Substitutions in a minibinder against the thioesterase YbgC

The target was YbgC, a bacterial acyl-CoA thioester hydrolase. Its site combined the exposed edge of a beta strand with a neighbouring helix and loop. The 68-residue minibinder paired its third strand with that edge and laid its helix across the adjoining surface.

Target sequence: MATFEFPVRVRYHEVDAQGVVFNAWYLAWFDEAMTEFLEHRELTYRAMLDAGYDVQLVHTELDWRAGVGWGEDVVVAVSTARIGRTSFALDFEVRALDEAGNRIVTCDCRTVYVVIAVDGSGKQEVPPLIRNALGEPQPLRAG

Starting binder sequence: SGQRVRIRVRVEFVKGDRPGAVERVFDETLYEPLVVVLRRLRAAFIFEIWRRFGRARIERLIIEPEYL

The two are predicted to dock like this:
């Protein structure tokens, strides 16, 4: 079964010769990919907020294996890694093409979110609306 | 009066054959989306590593915000 993939438009200003600015843009890619993943699962961010729920990033961990440059064919794969009582984790993989044209993972990321009430009352259990969109966990990385 | 956040950032890097790590804590008030703030802090932090240790290859980034 194919994992959800979000195409990345690598813009020329997102890449520099030193790699620093490019590394910073990965966070924006993953944030957008998360939103698109949920929308693909029929949960818009607006619908989540209207239901009284928001999410807060509480941990993100990125591991780089290789860099990617401007003009490369890049996608971000997204999958639910785990679902806890008040939190959930998403796995992300940046998939690029090697010289032979095979997909390779150049960066992977696990991000943990906690569910909070929009009204400010604090942490909430993951509601059915979010749990259903997340689906069954299929982590992309061990551990 | 924006959202107060304490953000721990850890970067693991390699310079030559030597691995290294730097960790910092930042207190921020969020007037922008968290992702925008994290990108700014991360870039500045990595630039500081290059100033202190020279050019290094970044291998891992860990960010843990705490909402106050």
């Amino acid at each position: 079964m194919a994992t959800f993939e979000f195409p990345v438009r690598v813009r020329y200003h997102e890449v520099d010769a030193q790699g620093v600015v490019f590394n910073a843009w990965y966070l924006a890619w993953f944030d957008e990919a998360m939103t698109e993943f949920l929308e693909h699962r029929e949960l818009t961010y607006r619908a989540m907020l209207d239901a009284g729920y928001d999410v807060q990033l509480v941990h993100t961990e990125l591991d780089w294996r290789a860099g990617v440059g401007w003009g490369e064919d890049v996608v971000v794969a997204v999958s639910t890694a785990r679902i806890g009582r008040t939190s959930f984790a998403l796995d992300f993989e940046v998939r690029a093409l090697d010289e032979a044209g095979n997909r390779i993972v150049t960066c992977d990321c696990r991000t943990v979110y906690v569910v909070i009430a929009v009204d400010g009352s604090g942490k909430q259990e993951v509601p059915p609306l979010i749990r259903n969109a997340l689906g069954e966990p299929q982590p992309l990385r061990a551990g | 009066s924006g959202q107060r956040v304490r953000i721990r950032v850890r970067v693991e890097f390699v310079k030559g054959d030597r691995p290294g790590a730097v960790e910092r804590v930042f207190d921020e008030t969020l007037y922008e989306p968290l992702v925008v703030v994290l990108r700014r802090l991360r870039a500045a932090f990595i630039f500081e590593i290059w100033r202190r240790f020279g050019r290094a290859r970044i291998e891992r980034l860990i960010i843990e915000p705490e909402y106050l």

All structures and binding changes described here were predicted by computation, and none was observed experimentally. The starting design served as the first lead.

Round 1 tested p.Ile63Gln in the binder's third strand, where isoleucine rested against target Thr60 and shared a backbone hydrogen bond with it. Against the current lead, the substitution was predicted to leave a far poorer binder. No reliable bound arrangement emerged, perhaps because a polar amide was costly to bury there.

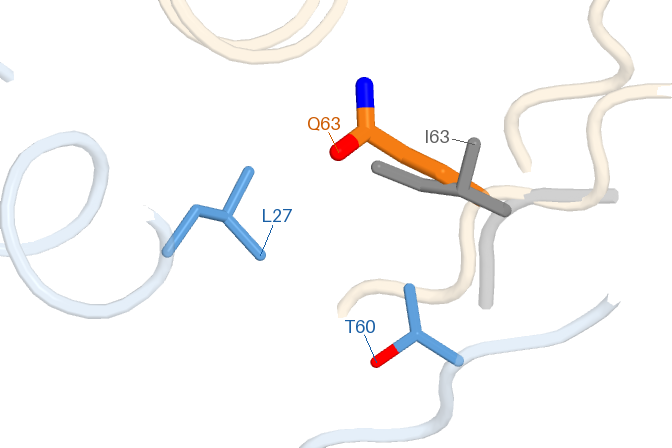
Binder p.Ile63Gln is overlaid on the lead's pose, with the old side chain gray, the new one orange, and target Leu27 and Thr60 blue. Each close-up shows one of several predicted models, with close polar atoms joined by dashes; the text goes by what most predictions agree on, which may be fewer bonds.

Round 2 tried p.Ile63Thr at the same contact with target Thr60. In predicted binding, the advantage went to the current lead by a wide margin. The variant could not be placed with confidence. Threonine retained the beta branching that strands favour, so branching alone seemed insufficient.

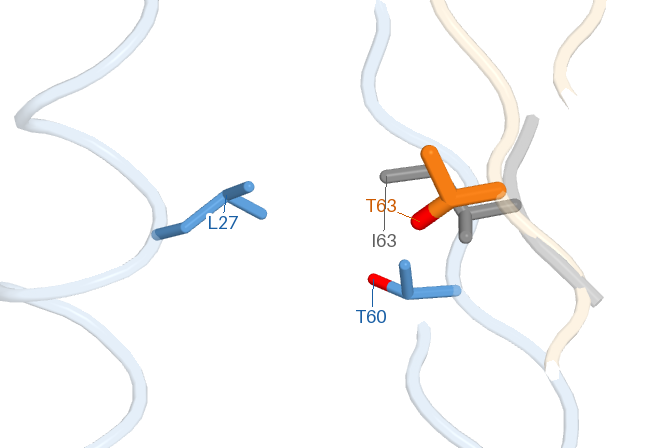
Binder p.Ile63Thr is overlaid on the lead's pose beside target Leu27 and Thr60.

Round 3, p.Ile63Leu, exchanged the isoleucine against target Thr60 for its isomer. Computed affinity fell steeply relative to the current lead, and the docking was uncertain. Together, the three replacements suggested that the position needed both hydrophobic bulk and isoleucine's branched shape.

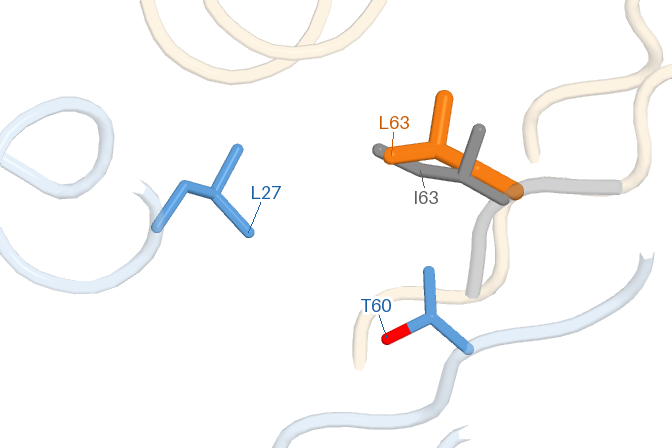
Binder p.Ile63Leu is shown with target Leu27 and Thr60.

Round 4 introduced p.Tyr67Asn at the end of the strand, where tyrosine lay against target Gln56 and hydrogen-bonded to the backbone of target Leu57. This was predicted to make a much weaker binder than the current lead. No convincing complex formed, and asparagine was probably too short to reproduce either interaction.

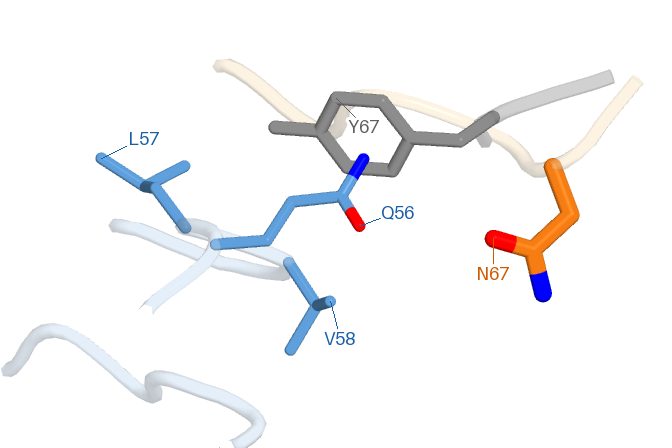
Binder p.Tyr67Asn is shown with target Gln56, Leu57 and Val58.

Round 5 made p.Ile62Arg, replacing a strand residue that leaned on target Glu61. The modelled binding comparison strongly favoured the current lead. Although arginine might have paired with the glutamate, the variant had no dependable placement, suggesting that opposite charge could not make up for lost packing or strand preference.

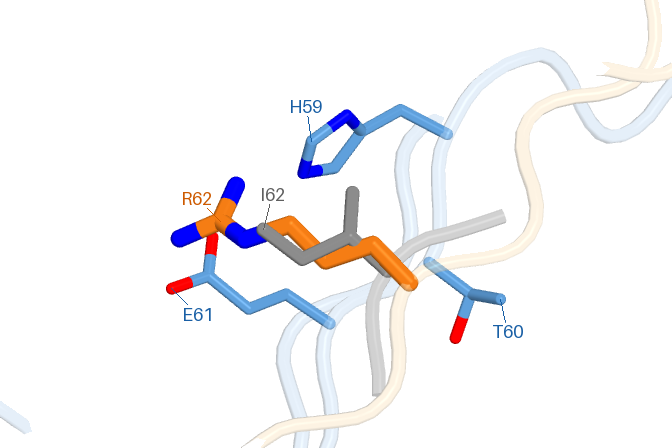
Binder p.Ile62Arg is overlaid on the lead's pose beside target His59, Thr60 and Glu61.

Round 6 tested p.Arg60Tyr, removing a strand arginine that formed salt bridges with target Glu61 and Asp63. Predicted affinity dropped far below that of the current lead. The binding mode was unresolved, plausibly because a neutral ring could not complement the two carboxylates.

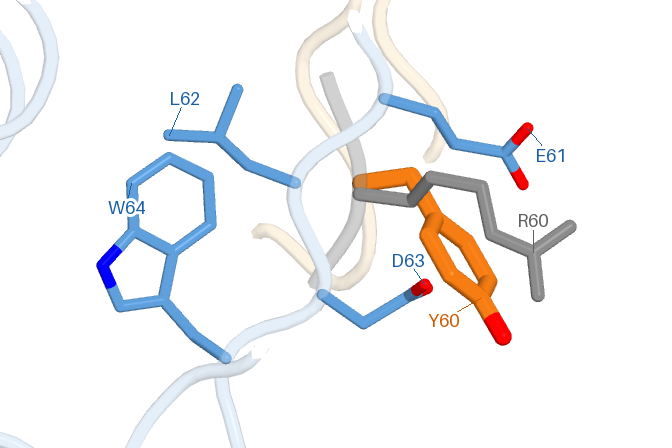
Binder p.Arg60Tyr is overlaid on the lead's pose beside target Glu61, Leu62, Asp63 and Trp64.

Round 7 returned to the isoleucine against target Glu61 with p.Ile62Ser. The variant was predicted to bind much more poorly than the current lead and gave no trustworthy complex. Small, polar serine presumably supplied too little packing surface and too little support for the strand.

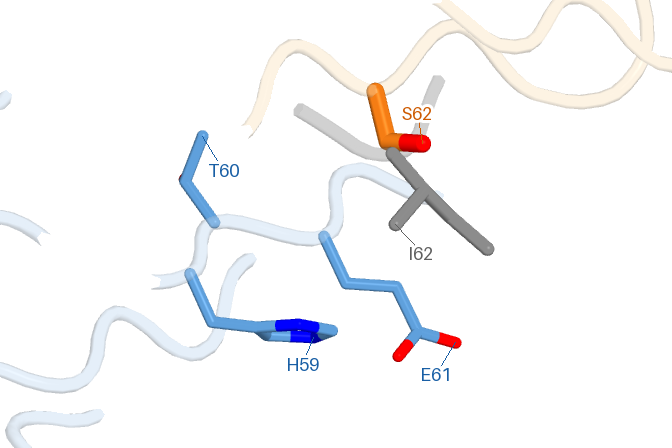
Binder p.Ile62Ser is overlaid on the lead's pose beside target His59, Thr60 and Glu61.

Round 8 applied p.Tyr67Thr to the tyrosine touching target Gln56 and Leu57. The current lead held a large advantage in predicted binding, and the variant's contacts could not be assigned. Threonine suits a strand, so the missing ring and shorter reach were the likelier problems.

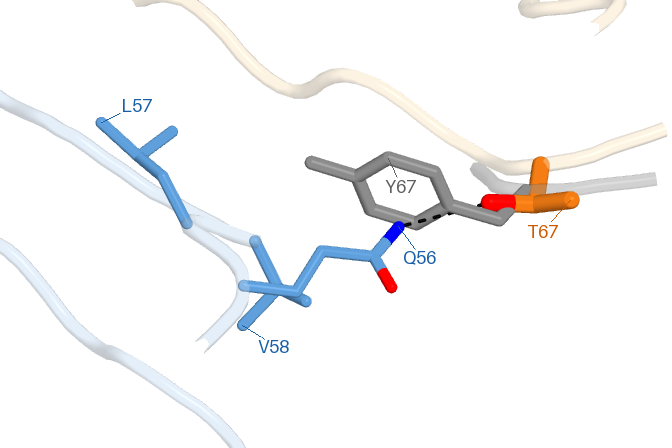
Binder p.Tyr67Thr is shown with target Gln56, Leu57 and Val58.

Round 9 placed p.Glu64Pro within the strand, where glutamate touched and hydrogen-bonded to target His59. Modelled affinity decreased sharply relative to the current lead, with no secure docking. Proline lacks an amide hydrogen and restricts the backbone, so it may have disrupted the strand itself.

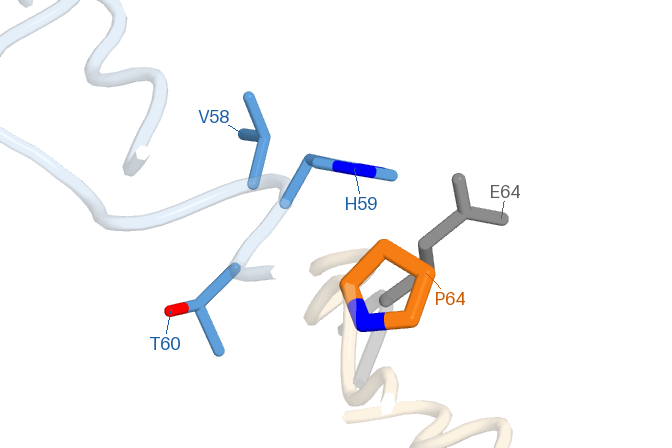
Binder p.Glu64Pro is overlaid on the lead's pose beside target Val58, His59 and Thr60.

Round 10, p.Tyr67Glu, put a charge where tyrosine met target Gln56 and the Leu57 backbone. The prediction was for a far weaker binder than the current lead, with no reliable interface. Like asparagine and threonine, glutamate lacked the ring and its distant hydroxyl donor, which probably explained their shared result.

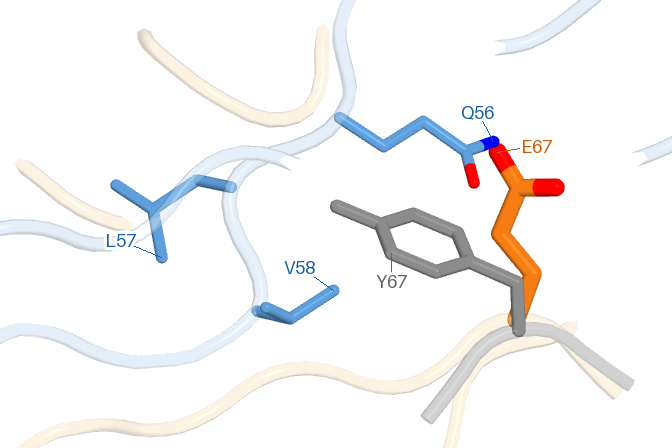
Binder p.Tyr67Glu is overlaid on the lead's pose beside target Gln56, Leu57 and Val58.

Round 11 tried p.Ile62Leu at the strand contact with target Glu61. Computed binding heavily favoured the current lead, and the variant's position was uncertain. Leucine preserved size and hydrophobicity but, like arginine and serine, lacked beta branching, which pointed to shape or strand preference as the requirement.

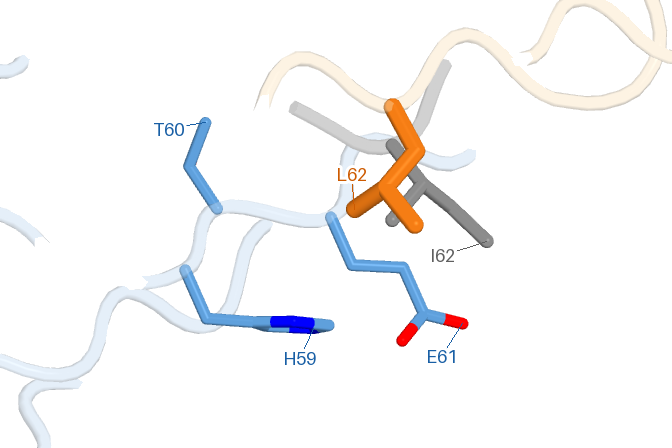
Binder p.Ile62Leu is overlaid on the lead's pose beside target His59, Thr60 and Glu61.

Round 12 made p.Arg55His in a binder loop, where arginine only grazed target Gln18. Predicted affinity was greatly reduced relative to the current lead, which remained the starting design. No credible complex emerged, and so light a contact did not explain the size of the loss.

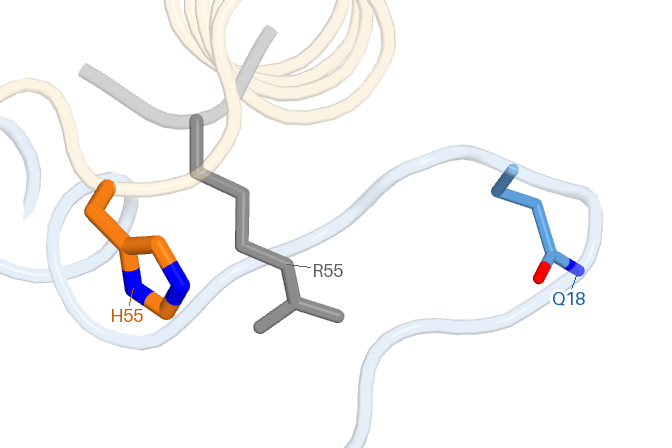
Binder p.Arg55His is shown with target Gln18.

Round 13 tested p.Pro65Val in the strand, where proline sat against target Leu57 and Val58. It was predicted to give a better binder than the current lead and was carried forward. Val65 formed a backbone hydrogen bond with target Val58, probably extending the strand pairing through the amide hydrogen that proline lacked. Binder Leu34 and Tyr67 gained packing against target Leu57, as did binder Leu38 against target Leu27. The hydrogen bond from binder Glu64 to target His59 disappeared, suggesting that it was dispensable.

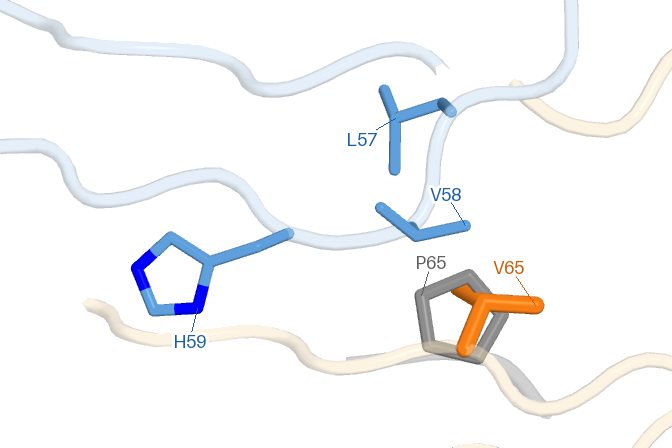
Binder p.Pro65Val is shown with target Leu57, Val58 and His59.

Round 14 introduced p.Phe45Val at a helix position with no persistent target contact. In predicted binding, the advantage went to the variant, which became the current lead. Valine made no lasting contact either, but other interactions shifted. Binder Arg39 gained a hydrogen bond to the backbone of target Ala24 and packing against target Leu27, while leaving target Trp25. Binder Arg42 gained a hydrogen bond to the backbone of target Val20, and binder Val35 and Leu38 lost touch with target Ala28 and Leu27, respectively. The benefit seemed indirect, perhaps a change in how the helix sat.

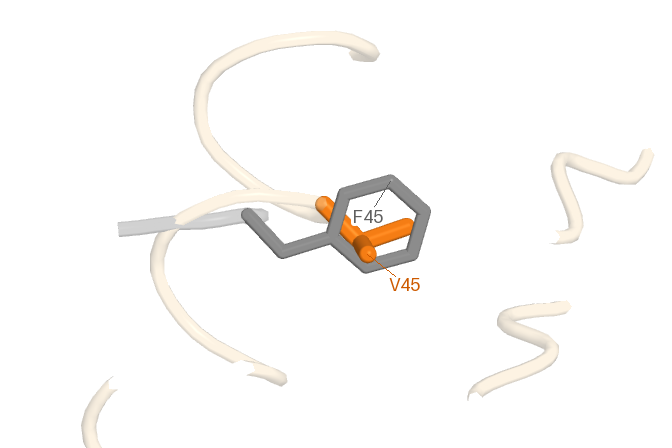
Binder p.Phe45Val is shown with no target residue near enough to be drawn.

Round 15, p.Arg42Ala, trimmed the helix arginine that now hydrogen-bonded to the backbone of target Val20 and rested on target Ala24. Computed affinity increased relative to the current lead, and the substitution was kept. Alanine only brushed target Ala24 and Leu27, while binder Val35, Leu38 and Arg39 gained packing against target Asp31, Leu57 and Trp25, respectively. Binder Arg39 lost its hydrogen bond to target Ala24, and binder Phe47 lost contact with target Val20. A small side chain may have let the helix settle more comfortably, outweighing the lost bonds.

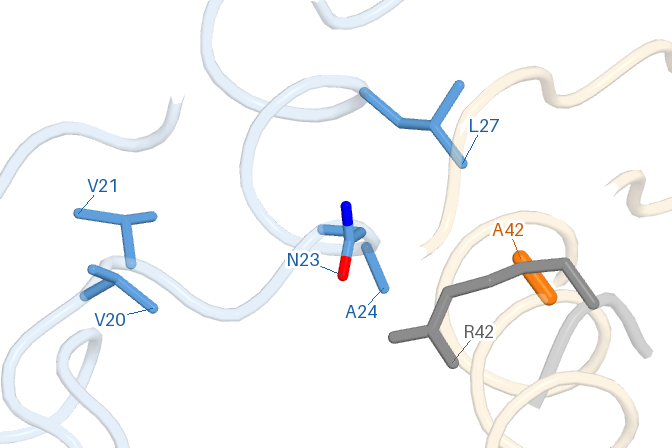
Binder p.Arg42Ala is shown with target Val20, Val21, Asn23, Ala24 and Leu27.

Round 16 tested p.Leu34Pro early in the helix, where leucine lightly touched target Leu57. It was predicted to leave binding about unchanged, and the current lead stayed. Proline made no consistent target contact, and binder Tyr67 lost its packing against target Leu57. Helices often accept proline in their first turn, which may account for the tolerance.

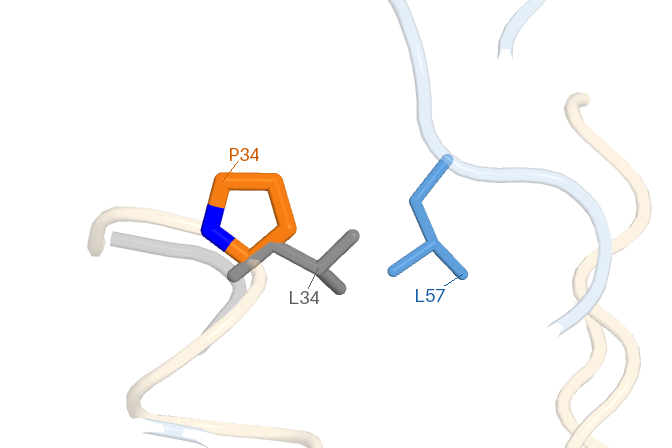
Binder p.Leu34Pro is shown with target Leu57.

Round 17 made p.Trp50Phe, changing a helix residue that lay against target Phe22. Modelled binding was essentially a tie with the current lead, so tryptophan was retained. The smaller ring merely skimmed target Phe22, suggesting that the fuller contact added little.

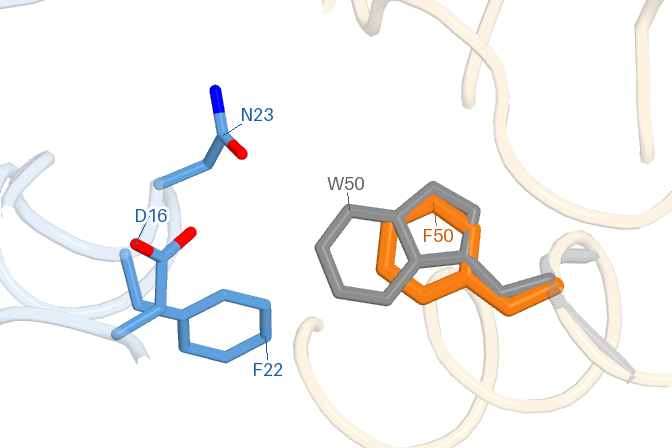
Binder p.Trp50Phe is shown with target Asp16, Phe22 and Asn23.

Round 18 tried p.Ile46Leu, where the helix met target Phe22 and Asn23. Predicted affinity roughly matched that of the current lead, and the substitution was not kept. Leucine preserved both contacts and added one with target Ala24, so this helical position apparently accommodated either isomer.

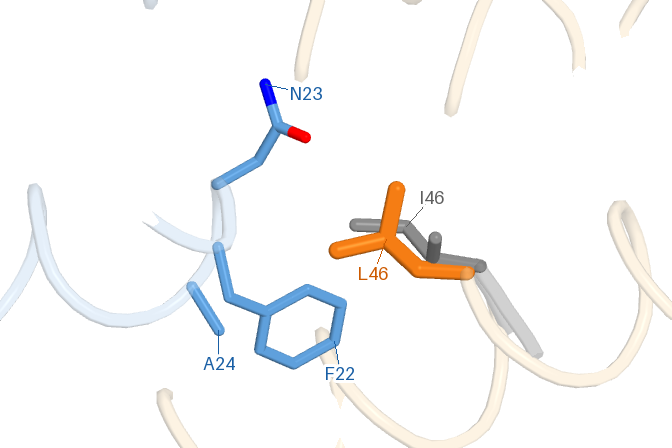
Binder p.Ile46Leu is shown with target Phe22, Asn23 and Ala24.

The best design overall carried p.Arg42Ala/p.Phe45Val/p.Pro65Val. It was predicted to bind far better than the starting design, with a confidently modelled interface.

Final binder sequence: SGQRVRIRVRVEFVKGDRPGAVERVFDETLYEPLVVVLRRLAAAVIFEIWRRFGRARIERLIIEVEYL

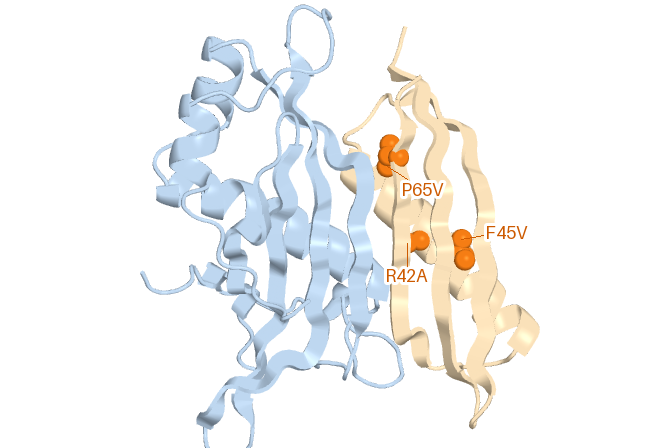
The whole final complex is shown with the target pale blue, the binder pale orange, and side chains that differ from the start as orange spheres.

For this target, the predictions favoured an uninterrupted edge strand, with binder positions 59, 61, 63 and 65 making backbone hydrogen bonds to target Trp64, Leu62, Thr60 and Val58. Along that binder strand they preferred arginine at 60 for the target's acidic pair, isoleucine at 62 and 63, valine over proline at 65, and tyrosine at 67 for its ring and hydroxyl. They also favoured keeping binder Arg55, which formed a salt bridge with target Asp16 in the final model.

On the binder helix, the favoured design set Val35 and Arg39 against the target's helix, Leu38 against target Leu57, and a hydrophobic cluster of Ala43, Ile46, Phe47 and Trp50 around target Phe22. Smaller side chains were preferred at binder positions 42 and 45, and conservative exchanges were tolerated at 46 and 50. The predictions argued against proline at 64 or 65, loss of the charge at 55 or 60, nonaromatic polar residues at 67, and even so mild a change as leucine at 62 or 63.